# A nanobody against a HAD family phosphatase

The target is a HAD family phosphatase from a Chloroflexota bacterium.

Target sequence: MWAWCWIARFGKLGIPAARVQTFLDDPLHEAFERNALSDQEFLARGLAMTGFDGAPAEFKKYWNEIFTPLAANIELARQLAARFPLYVISNTNPWHMEYLEAEYAWLQIFRERFYSPALGLRKPDARIFEIALARAQVAPQDALFLDDRLENIHGAQAVGMQTLHVPTPQRVTIELEKLVERTREAP

Starting nanobody, numbered sequentially: QVQLQESGGGLVQPGGSLRLSCAASGRIFSIEIVSWFRQAPGKEREFVATALWSTGRAFYADSVQGRFTVSRDNAKNTVYLQMNSLKPEDTAVYYCAIDVRSRSGPYRLYWGQGTQVTVSS

Co-folded model of the target and the binder:
């Protein structure tokens, strides 16, 4: 659903691309996605790694403002939501979770949204899939999970879910178009 | 404007039990997911348990499976963590976190202030 552009955004703050990349590659992000770091800890480490010496609020703003919604995929999801309950399972961080939920009302297309920082768990941990299935009240074999990362696909398969590996936004569009067409033919 | 208050921590001997409470107050439309985390000195905060408010179904970290149990009181907007067979490695500040939303609104994650649990002889 998104394209993102950290290097370009942080470049506007005067942060060299190499320091941005070092920050983006650091394992602290996995910890932040499990809510294992506080906001203050994440901020302090981010400022240290990037060398940014401006206002912390400005750092957070540019961290958050990286998303470009992909309108075609959102519209296809909206069409599917007319026929099936849709859900999100997302490895994300507390800052992005808060930002996206406040900024993009179209997330309401999805009946429930399961975020890693709220659960303290990340894909491909089996428990994140089990929580989602329990909340949706569906058997694993009756649920279809789409993800761009093979390790997450394997995690969903291990709990018995049906899967589609969609490594690019263009593959998402193709697979969503197929699903929309099939549901029109079976009213 | 949701506030969470943890309580029930304290000092206990190995093998003992404690029951933590997390009471939610303020503008609460519905509670969806309740999570317990803990943080020992010098360590990262870690997942302990997550429960679905609607059904009470809970999921636990491997280190506490079989010893800790989550329960709730819907009338009081309060969740409990029953901790049995406590070990020194369970020593930490325990936090509750609640994922709250309106029927049509955004998700918001709220945290308590933490309560200290110390397990030592």
């Amino acid at each position: 659903m998104w394209a993102w552009c950290w290097i370009a955004r942080f470049g506007k703050l005067g942060i060299p691309a190499a320091r941005v990349q070092t920050f983006l590659d650091d394992p602290l992000h996995e910890a932040f996605e499990r809510n294992a770091l506080s906001d203050q800890e994440f901020l302090a480490r981010g400022l240290a790694m990037t060398g940014f010496d401006g206002a912390p609020a400005e750092f957070k703003k540019y961290w958050n403002e990286i998303f470009t919604p992909l309108a075609a995929n959102i519209e296809l999801a909206r069409q599917l939501a007319a026929r099936f309950p849709l859900y999100v399972i997302s490895n994300t961080n507390p800052w992005h979770m808060e930002y996206l939920e406040a900024e993009y009302a179209w997330l309401q297309i999805f009946r429930e949204r399961f975020y890693s920082p709220a659960l303290g768990l990340r894909k491909p941990d089996a428990r994140i899939f089990e929580i989602a299935l329990a909340r949706a009240q569906v058997a694993p074999q009756d649920a279809l999970f789409l993800d761009d990362r093979l390790e997450n696909i394997h995690g969903a398969q291990a709990v018995g879910m049906q899967t589609l590996h969609v490594p690019t936004p263009q593959r998402v569009t193709i697979e969503l178009e197929k699903l929309v067409e099939r549901t029109r033919e079976a009213p | 404007q949701v506030q969470l208050q943890e309580s029930g921590g304290g000092l206990v001997q190995p093998g003992g039990s404690l029951r933590l409470s997390c009471a939610a107050s303020g503008r609460i439309f519905s509670i969806e997911i309740v999570s317990w985390f803990r943080q020992a000195p010098g360590k990262e905060r870690e997942f302990v348990a997550t429960a679905l408010w609607s059904t009470g179904r809970a999921f636990y970290a491997d280190s506490v499976q079989g010893r800790f149990t989550v329960s709730r009181d819907n009338a009081k907007n309060t969740v409990y963590l029953q901790m049995n067979s406590l070990k020194p490695e369970d020593t930490a500040v325990y936090y509750c976190a609640i994922d709250v939303r309106s029927r049509s609104g955004p998700y918001r994650l709220y945290w308590g202030q933490g309560t200290q649990v110390t397990v030592s002889s």

All structures and binding outcomes here come from computation, not experiment.

## CDR3 and the neighbouring loops

L109I appeared detrimental to predicted binding. In the binder's CDR3, L109 had packed against target A118. Isoleucine is equally hydrophobic but branches nearer the backbone, so shape may matter here. The mutant could not be placed reliably, leaving that untested.

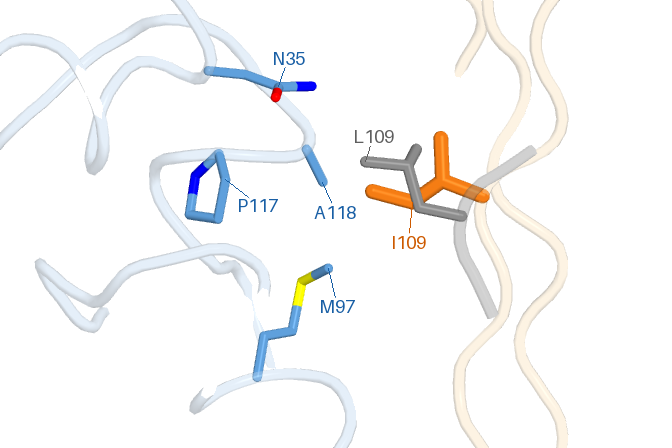
L109I near target M97 and A118, with the old side chain gray, the new one orange and target residues blue. Throughout, dashed lines are the polar contacts of just the one model drawn; a bond that most other predictions lack is treated as absent in the text.

Following S35E/Y107N, the complex was predicted to be less stable. S35 in CDR1 had hydrogen-bonded to the backbone of target A118, while Y107 in CDR3 had packed on target E101 and R113 and hydrogen-bonded to E101 and E112. With the binding geometry uncertain, neither mutation could be singled out.

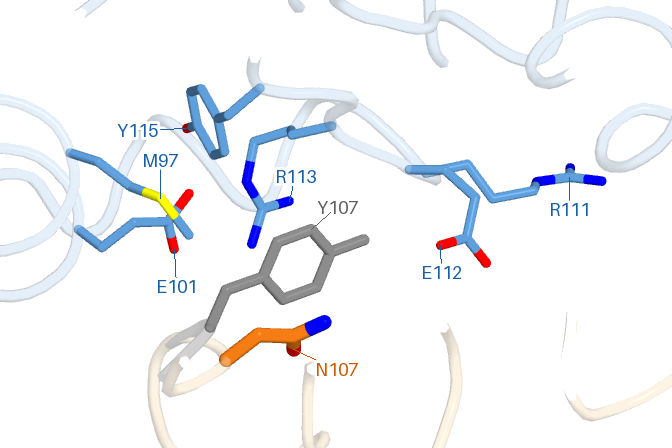
Y107N, laid onto the earlier design's pose, near target E101, E112 and R113.

The I33M/L52F/G105D variant lost predicted affinity. I33 in CDR1 had rested on target F114 and L119, L52 in CDR2 on A134 and R135, and G105 in CDR3 had grazed Q108 and R113. Again no dependable pose emerged to explain the loss.

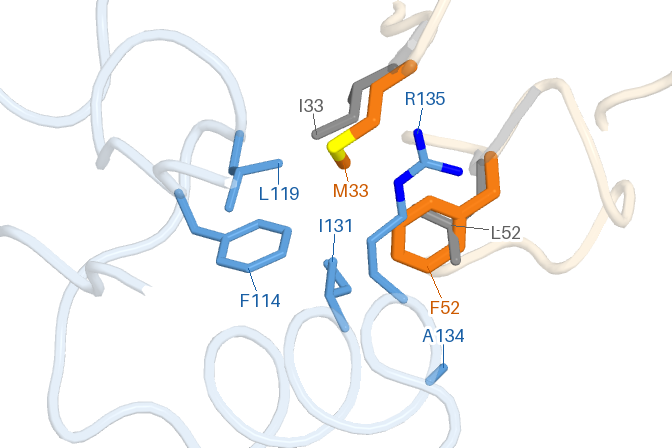
L52F and I33M near target F114, L119, A134 and R135.

Relative to the working design, G105P/L109R weakened the modelled interaction. Proline restricts a backbone that glycine leaves flexible, and arginine brings charge where leucine had met target A118. Either might have hurt, but the pose was too uncertain to tell. The starting sequence remained the working design.

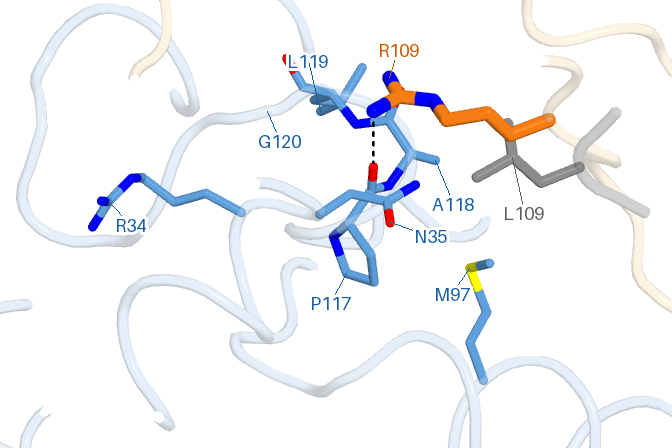
L109R near target M97, P117 and A118.

## CDR3 beside target E101

P106I appeared highly beneficial to predicted binding. Isoleucine packed on target E101, as proline had, and new packing arose elsewhere: binder L52 on target I131, F59 on R127 and D99 on A118. Removing proline's backbone constraint may have let the whole nanobody seat better. This mutant became the working design.

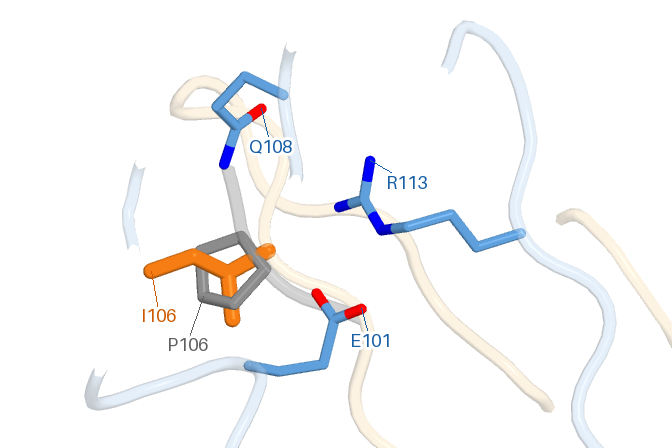
P106I near target E101, Q108 and R113.

Following Y107N/R108K, the modelled complex was more stable. N107 kept the packing and backbone hydrogen bond with target E101, gave up tyrosine's bond to E112, and hydrogen-bonded to R113 instead of packing on it. K108 formed a salt bridge with target E98, which arginine had only brushed. Binder I33 also picked up packing on target F114, while D99 lost its packing on A118. The new polar pairings plausibly helped, though their shares are unknown. Both mutations were carried forward.

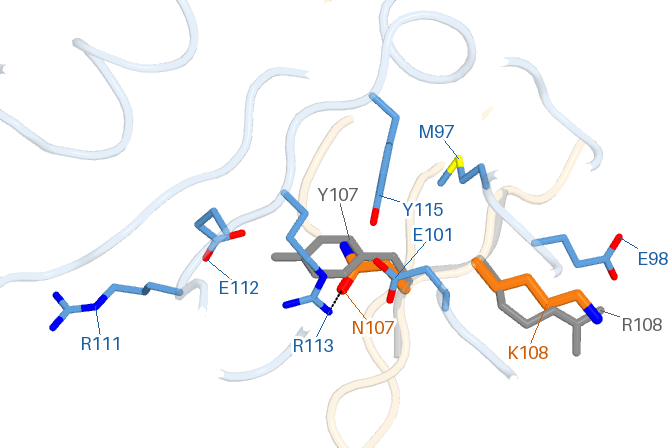
Y107N and R108K near target E98, E101 and R113.

## CDR2 at target R135, together with CDR3

The S54D/V100I/N107L variant lost predicted affinity. In CDR2, D54 formed a salt bridge with target R135, which serine had scarcely reached. Position 100 made no lasting target contact with either side chain. L107 traded the hydrogen bond to target R113 for packing, and binder T50 stopped packing on target L119.

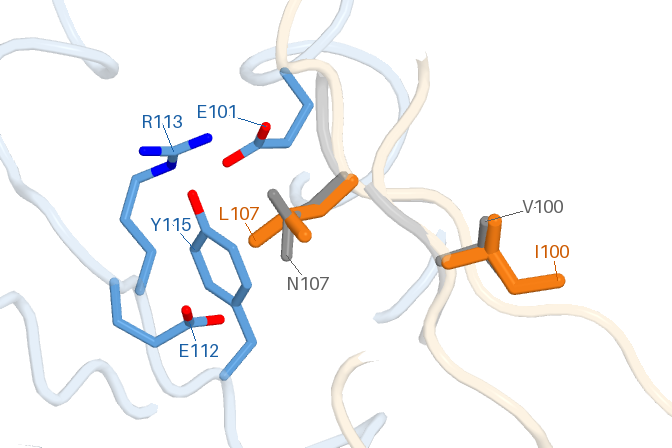
N107L and V100I with target E101, R113 and Y115.

Relative to the working design, S54D alone weakened the predicted interaction. The salt bridge to target R135 formed again, and binder T50 again lost its packing on L119. An exposed charge pair must repay the cost of shedding water, and this one may also have drawn CDR2 away from a better fit.

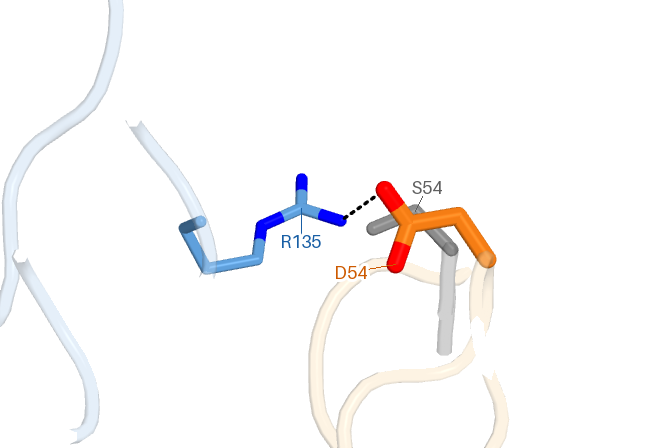
S54D beside target R135.

S54D/N107L appeared detrimental to computed binding. The same salt bridge and lost T50 packing recurred, with L107 lying against target E101 and R113. A backbone hydrogen bond to target Q108 shifted from binder S104 to G105. Since S54D had been unfavourable by itself, this mutant said little about leucine. None of the D54 mutants was kept.

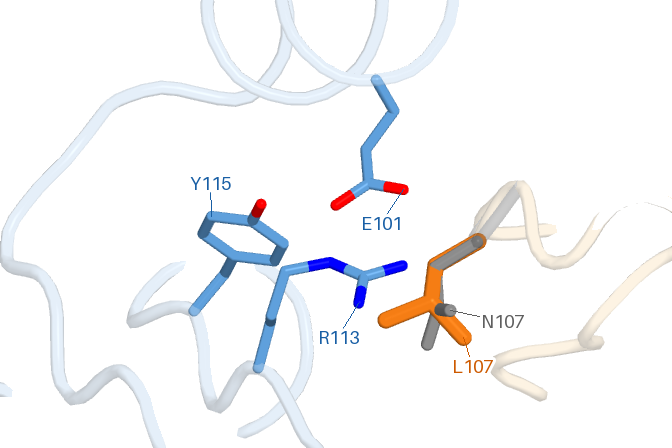
N107L near target E101, R113 and Y115.

Following D99L/S104R/N107L, all in CDR3, the predicted complex was more stable. L99 packed on target A118, where aspartate had made only glancing contact with A118 and M97. L107 packed on target E101 and R113, keeping its backbone bond to E101. R104 lacked serine's backbone hydrogen bond to target Q108, and binder T50 lost one to L119. Replacing a charge beside nonpolar residues is a plausible source of the gain, but D99L was never tested alone. All three mutations entered the working design.

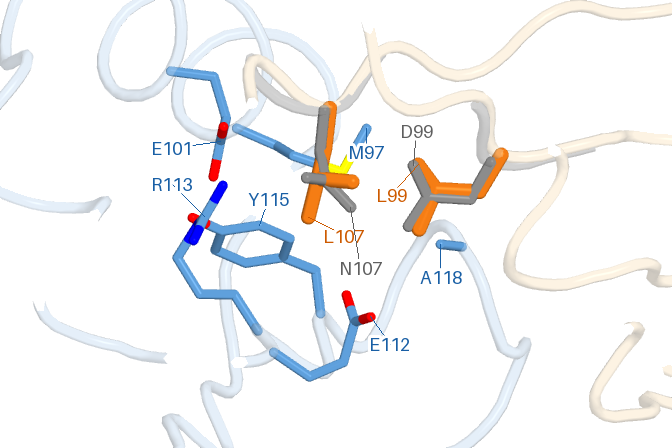
N107L and D99L near target M97, E101, R113 and A118.

## Around target A118 and L119, and along CDR3

The T50R/R57E variant lost a great deal of predicted affinity. In CDR2, R50 still packed on target L119 and added a hydrogen bond to its backbone, while E57 largely gave up arginine's packing on A134. Neighbouring contacts disappeared: binder I33 with target L119, S35 with A118 and F47 with G120. A new bond from S54 to target R135 evidently did not compensate. The bulky arginine may have crowded this patch, although R57E could share the blame.

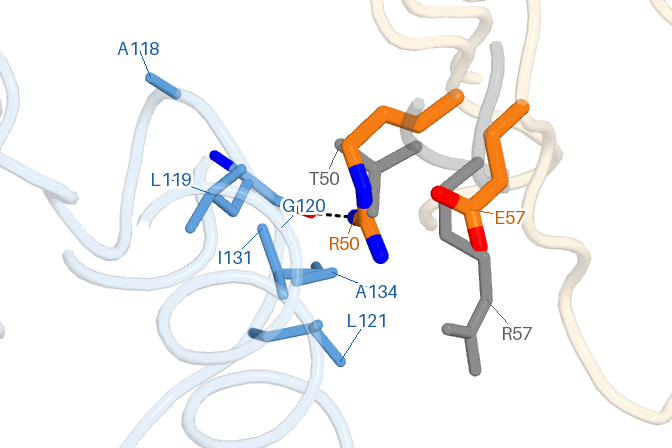
T50R and R57E near target L119, G120 and A134.

Relative to the working design, G105S/L107V made the modelled interaction weaker. S105 added packing on target Q108, and the shorter V107 retained E101 but packed on Y115 in place of R113. Binder R101 lost its hydrogen bond to the backbone of target R111 and its salt bridge with E112, suggesting that CDR3 had shifted.

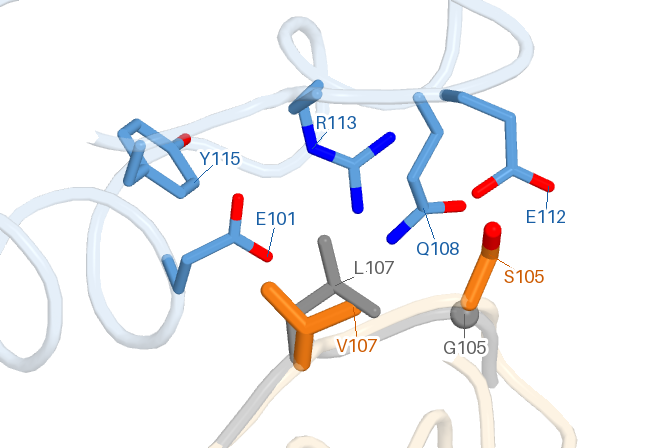
L107V and G105S near target E101, Q108, R113 and Y115.

R104S/I106T appeared inconsequential for predicted binding. S104 restored the backbone hydrogen bond to target Q108, and T106 packed on E101 as isoleucine had. Unless opposing effects cancelled, position 104 did not need arginine and position 106 tolerated a smaller, more polar branched residue. The working design was unchanged.

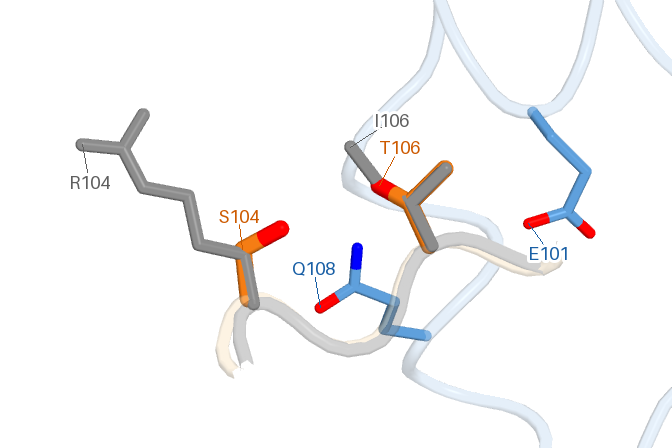
I106T and R104S near target E101 and Q108.

Following L109D, the complex was predicted to be far less stable. Leucine had packed on target M97 and A118, whereas aspartate kept only M97. Binder T50 and L52 lost packing on target L119 and I131, and R45 lost a hydrogen bond to L37. New polar contacts, binder E32 with target R135 and T50 with the L119 backbone, did not rescue it. A carboxylate against this nonpolar patch was probably costly, and the earlier isoleucine result suggests that leucine's shape mattered too.

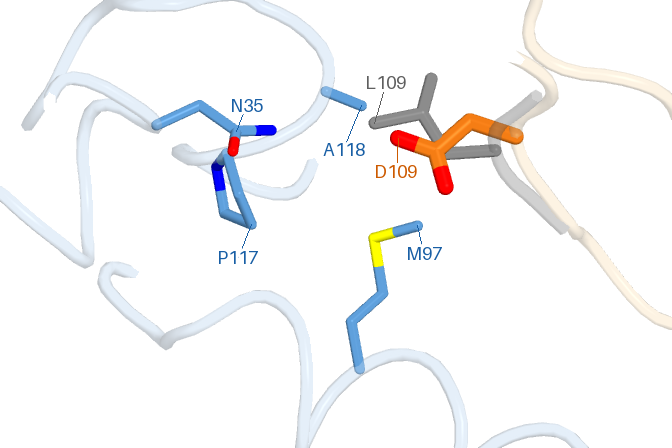
L109D near target M97, P117 and A118.

## CDR2 along the target helix bearing I131

The F59V/R101K variant kept its predicted affinity. V59 in CDR2 still packed on target R127 and I131 but no longer reached E130. K101 in CDR3 preserved arginine's links to target R111 and E112 without sitting close to the like-charged R113. Binder D62 gained a salt bridge with target R127, and T50 a hydrogen bond to L119. Gains and losses may have balanced, and the mutations were not adopted.

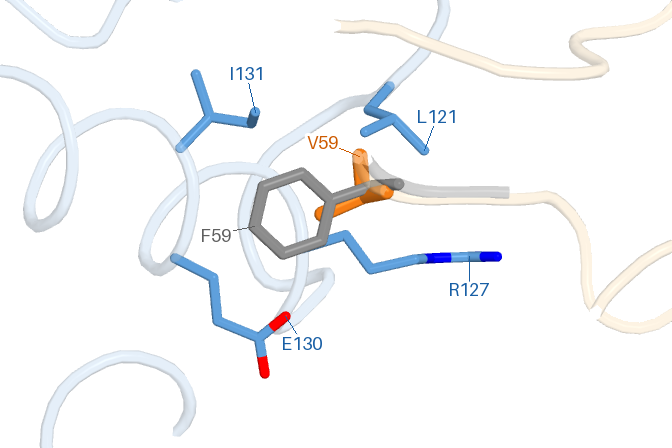
F59V near target R127, E130 and I131.

Relative to the working design, A51D weakened the computed interaction. This CDR2 alanine had only skimmed target I131, and aspartate made no persistent contact, so the effect was probably indirect. Binder T50 and L52 lost packing on target L119 and A134, and R45 lost its bond to L37, while E32 and T55 gained contacts with R135.

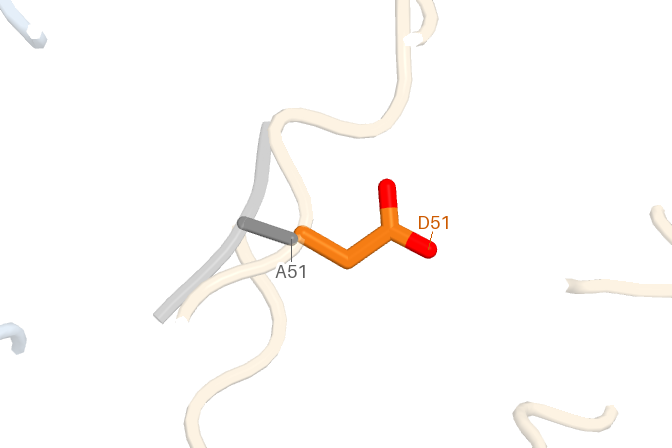
A51D, with no target residue near enough to be drawn.

S35N/L52G/R101K appeared detrimental to predicted binding. N35 kept the hydrogen bond to target A118, but G52 gave up leucine's packing on I131, A134 and R135, and K101 lost the links to R111 and E112. Binder T50 and L109 also lost packing, on target L119 and M97, although E32 gained a salt bridge with R135. Deleting the leucine side chain is a reasonable suspect, but it was not isolated.

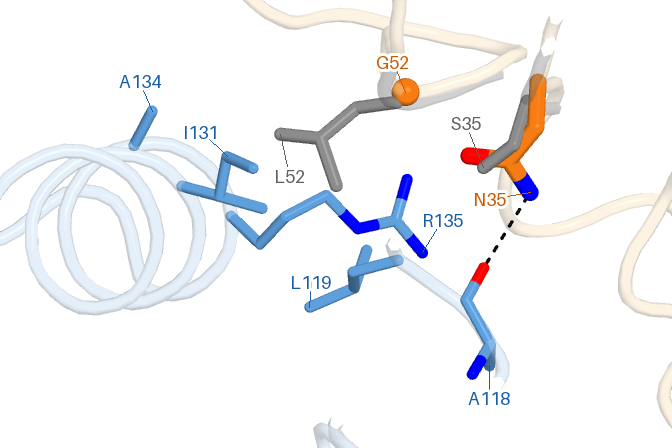
L52G and S35N near target A118, I131, A134 and R135.

## What this target wants from a binder

The best design overall carried D99L/S104R/P106I/Y107L/R108K. It had a confidently modelled interface and was predicted to bind far better than the starting nanobody.

Final sequence: QVQLQESGGGLVQPGGSLRLSCAASGRIFSIEIVSWFRQAPGKEREFVATALWSTGRAFYADSVQGRFTVSRDNAKNTVYLQMNSLKPEDTAVYYCAILVRSRRGILKLYWGQGTQVTVSS

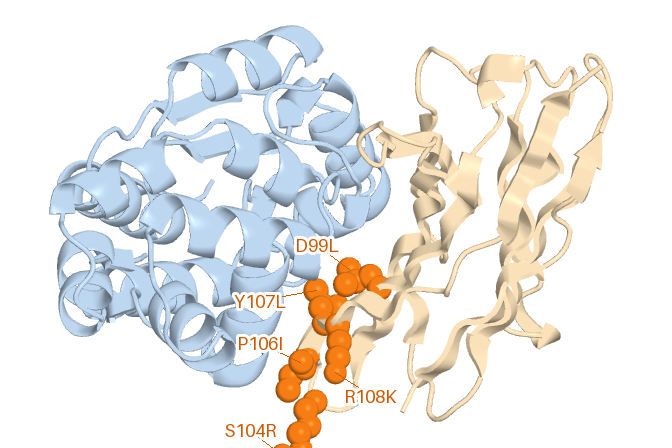
The whole final complex, with the target pale blue, the binder pale orange and side chains that differ from the start as orange spheres.

The predictions favor nonpolar cover for target M97 and A118, supplied by binder L99 and especially L109. Against target E101 and R113, they favor isoleucine over proline at binder position 106, with threonine apparently tolerated, and accommodate leucine at 107. A positive side chain at binder 101 can pair with target E112. K108 arrived in a favourable pair of mutations, but its salt bridge was not a steady feature of the final model.

Beyond CDR3, the favored design keeps compact S35 and T50 at target A118 and L119, and hydrophobic L52 and F59 along the I131 helix. Framework residues F37, E44, R45, F47 and W111, never varied, cover target N35 to L37, G120 and L121.

The predictions argue against aspartate at binder positions 51, 54 and 109, against isoleucine at 109, and against the T50R/R57E pair. Salt bridges to target R135 repeatedly came with lost packing and weaker predicted binding, so preserving the nonpolar fit took priority over adding a charge pair.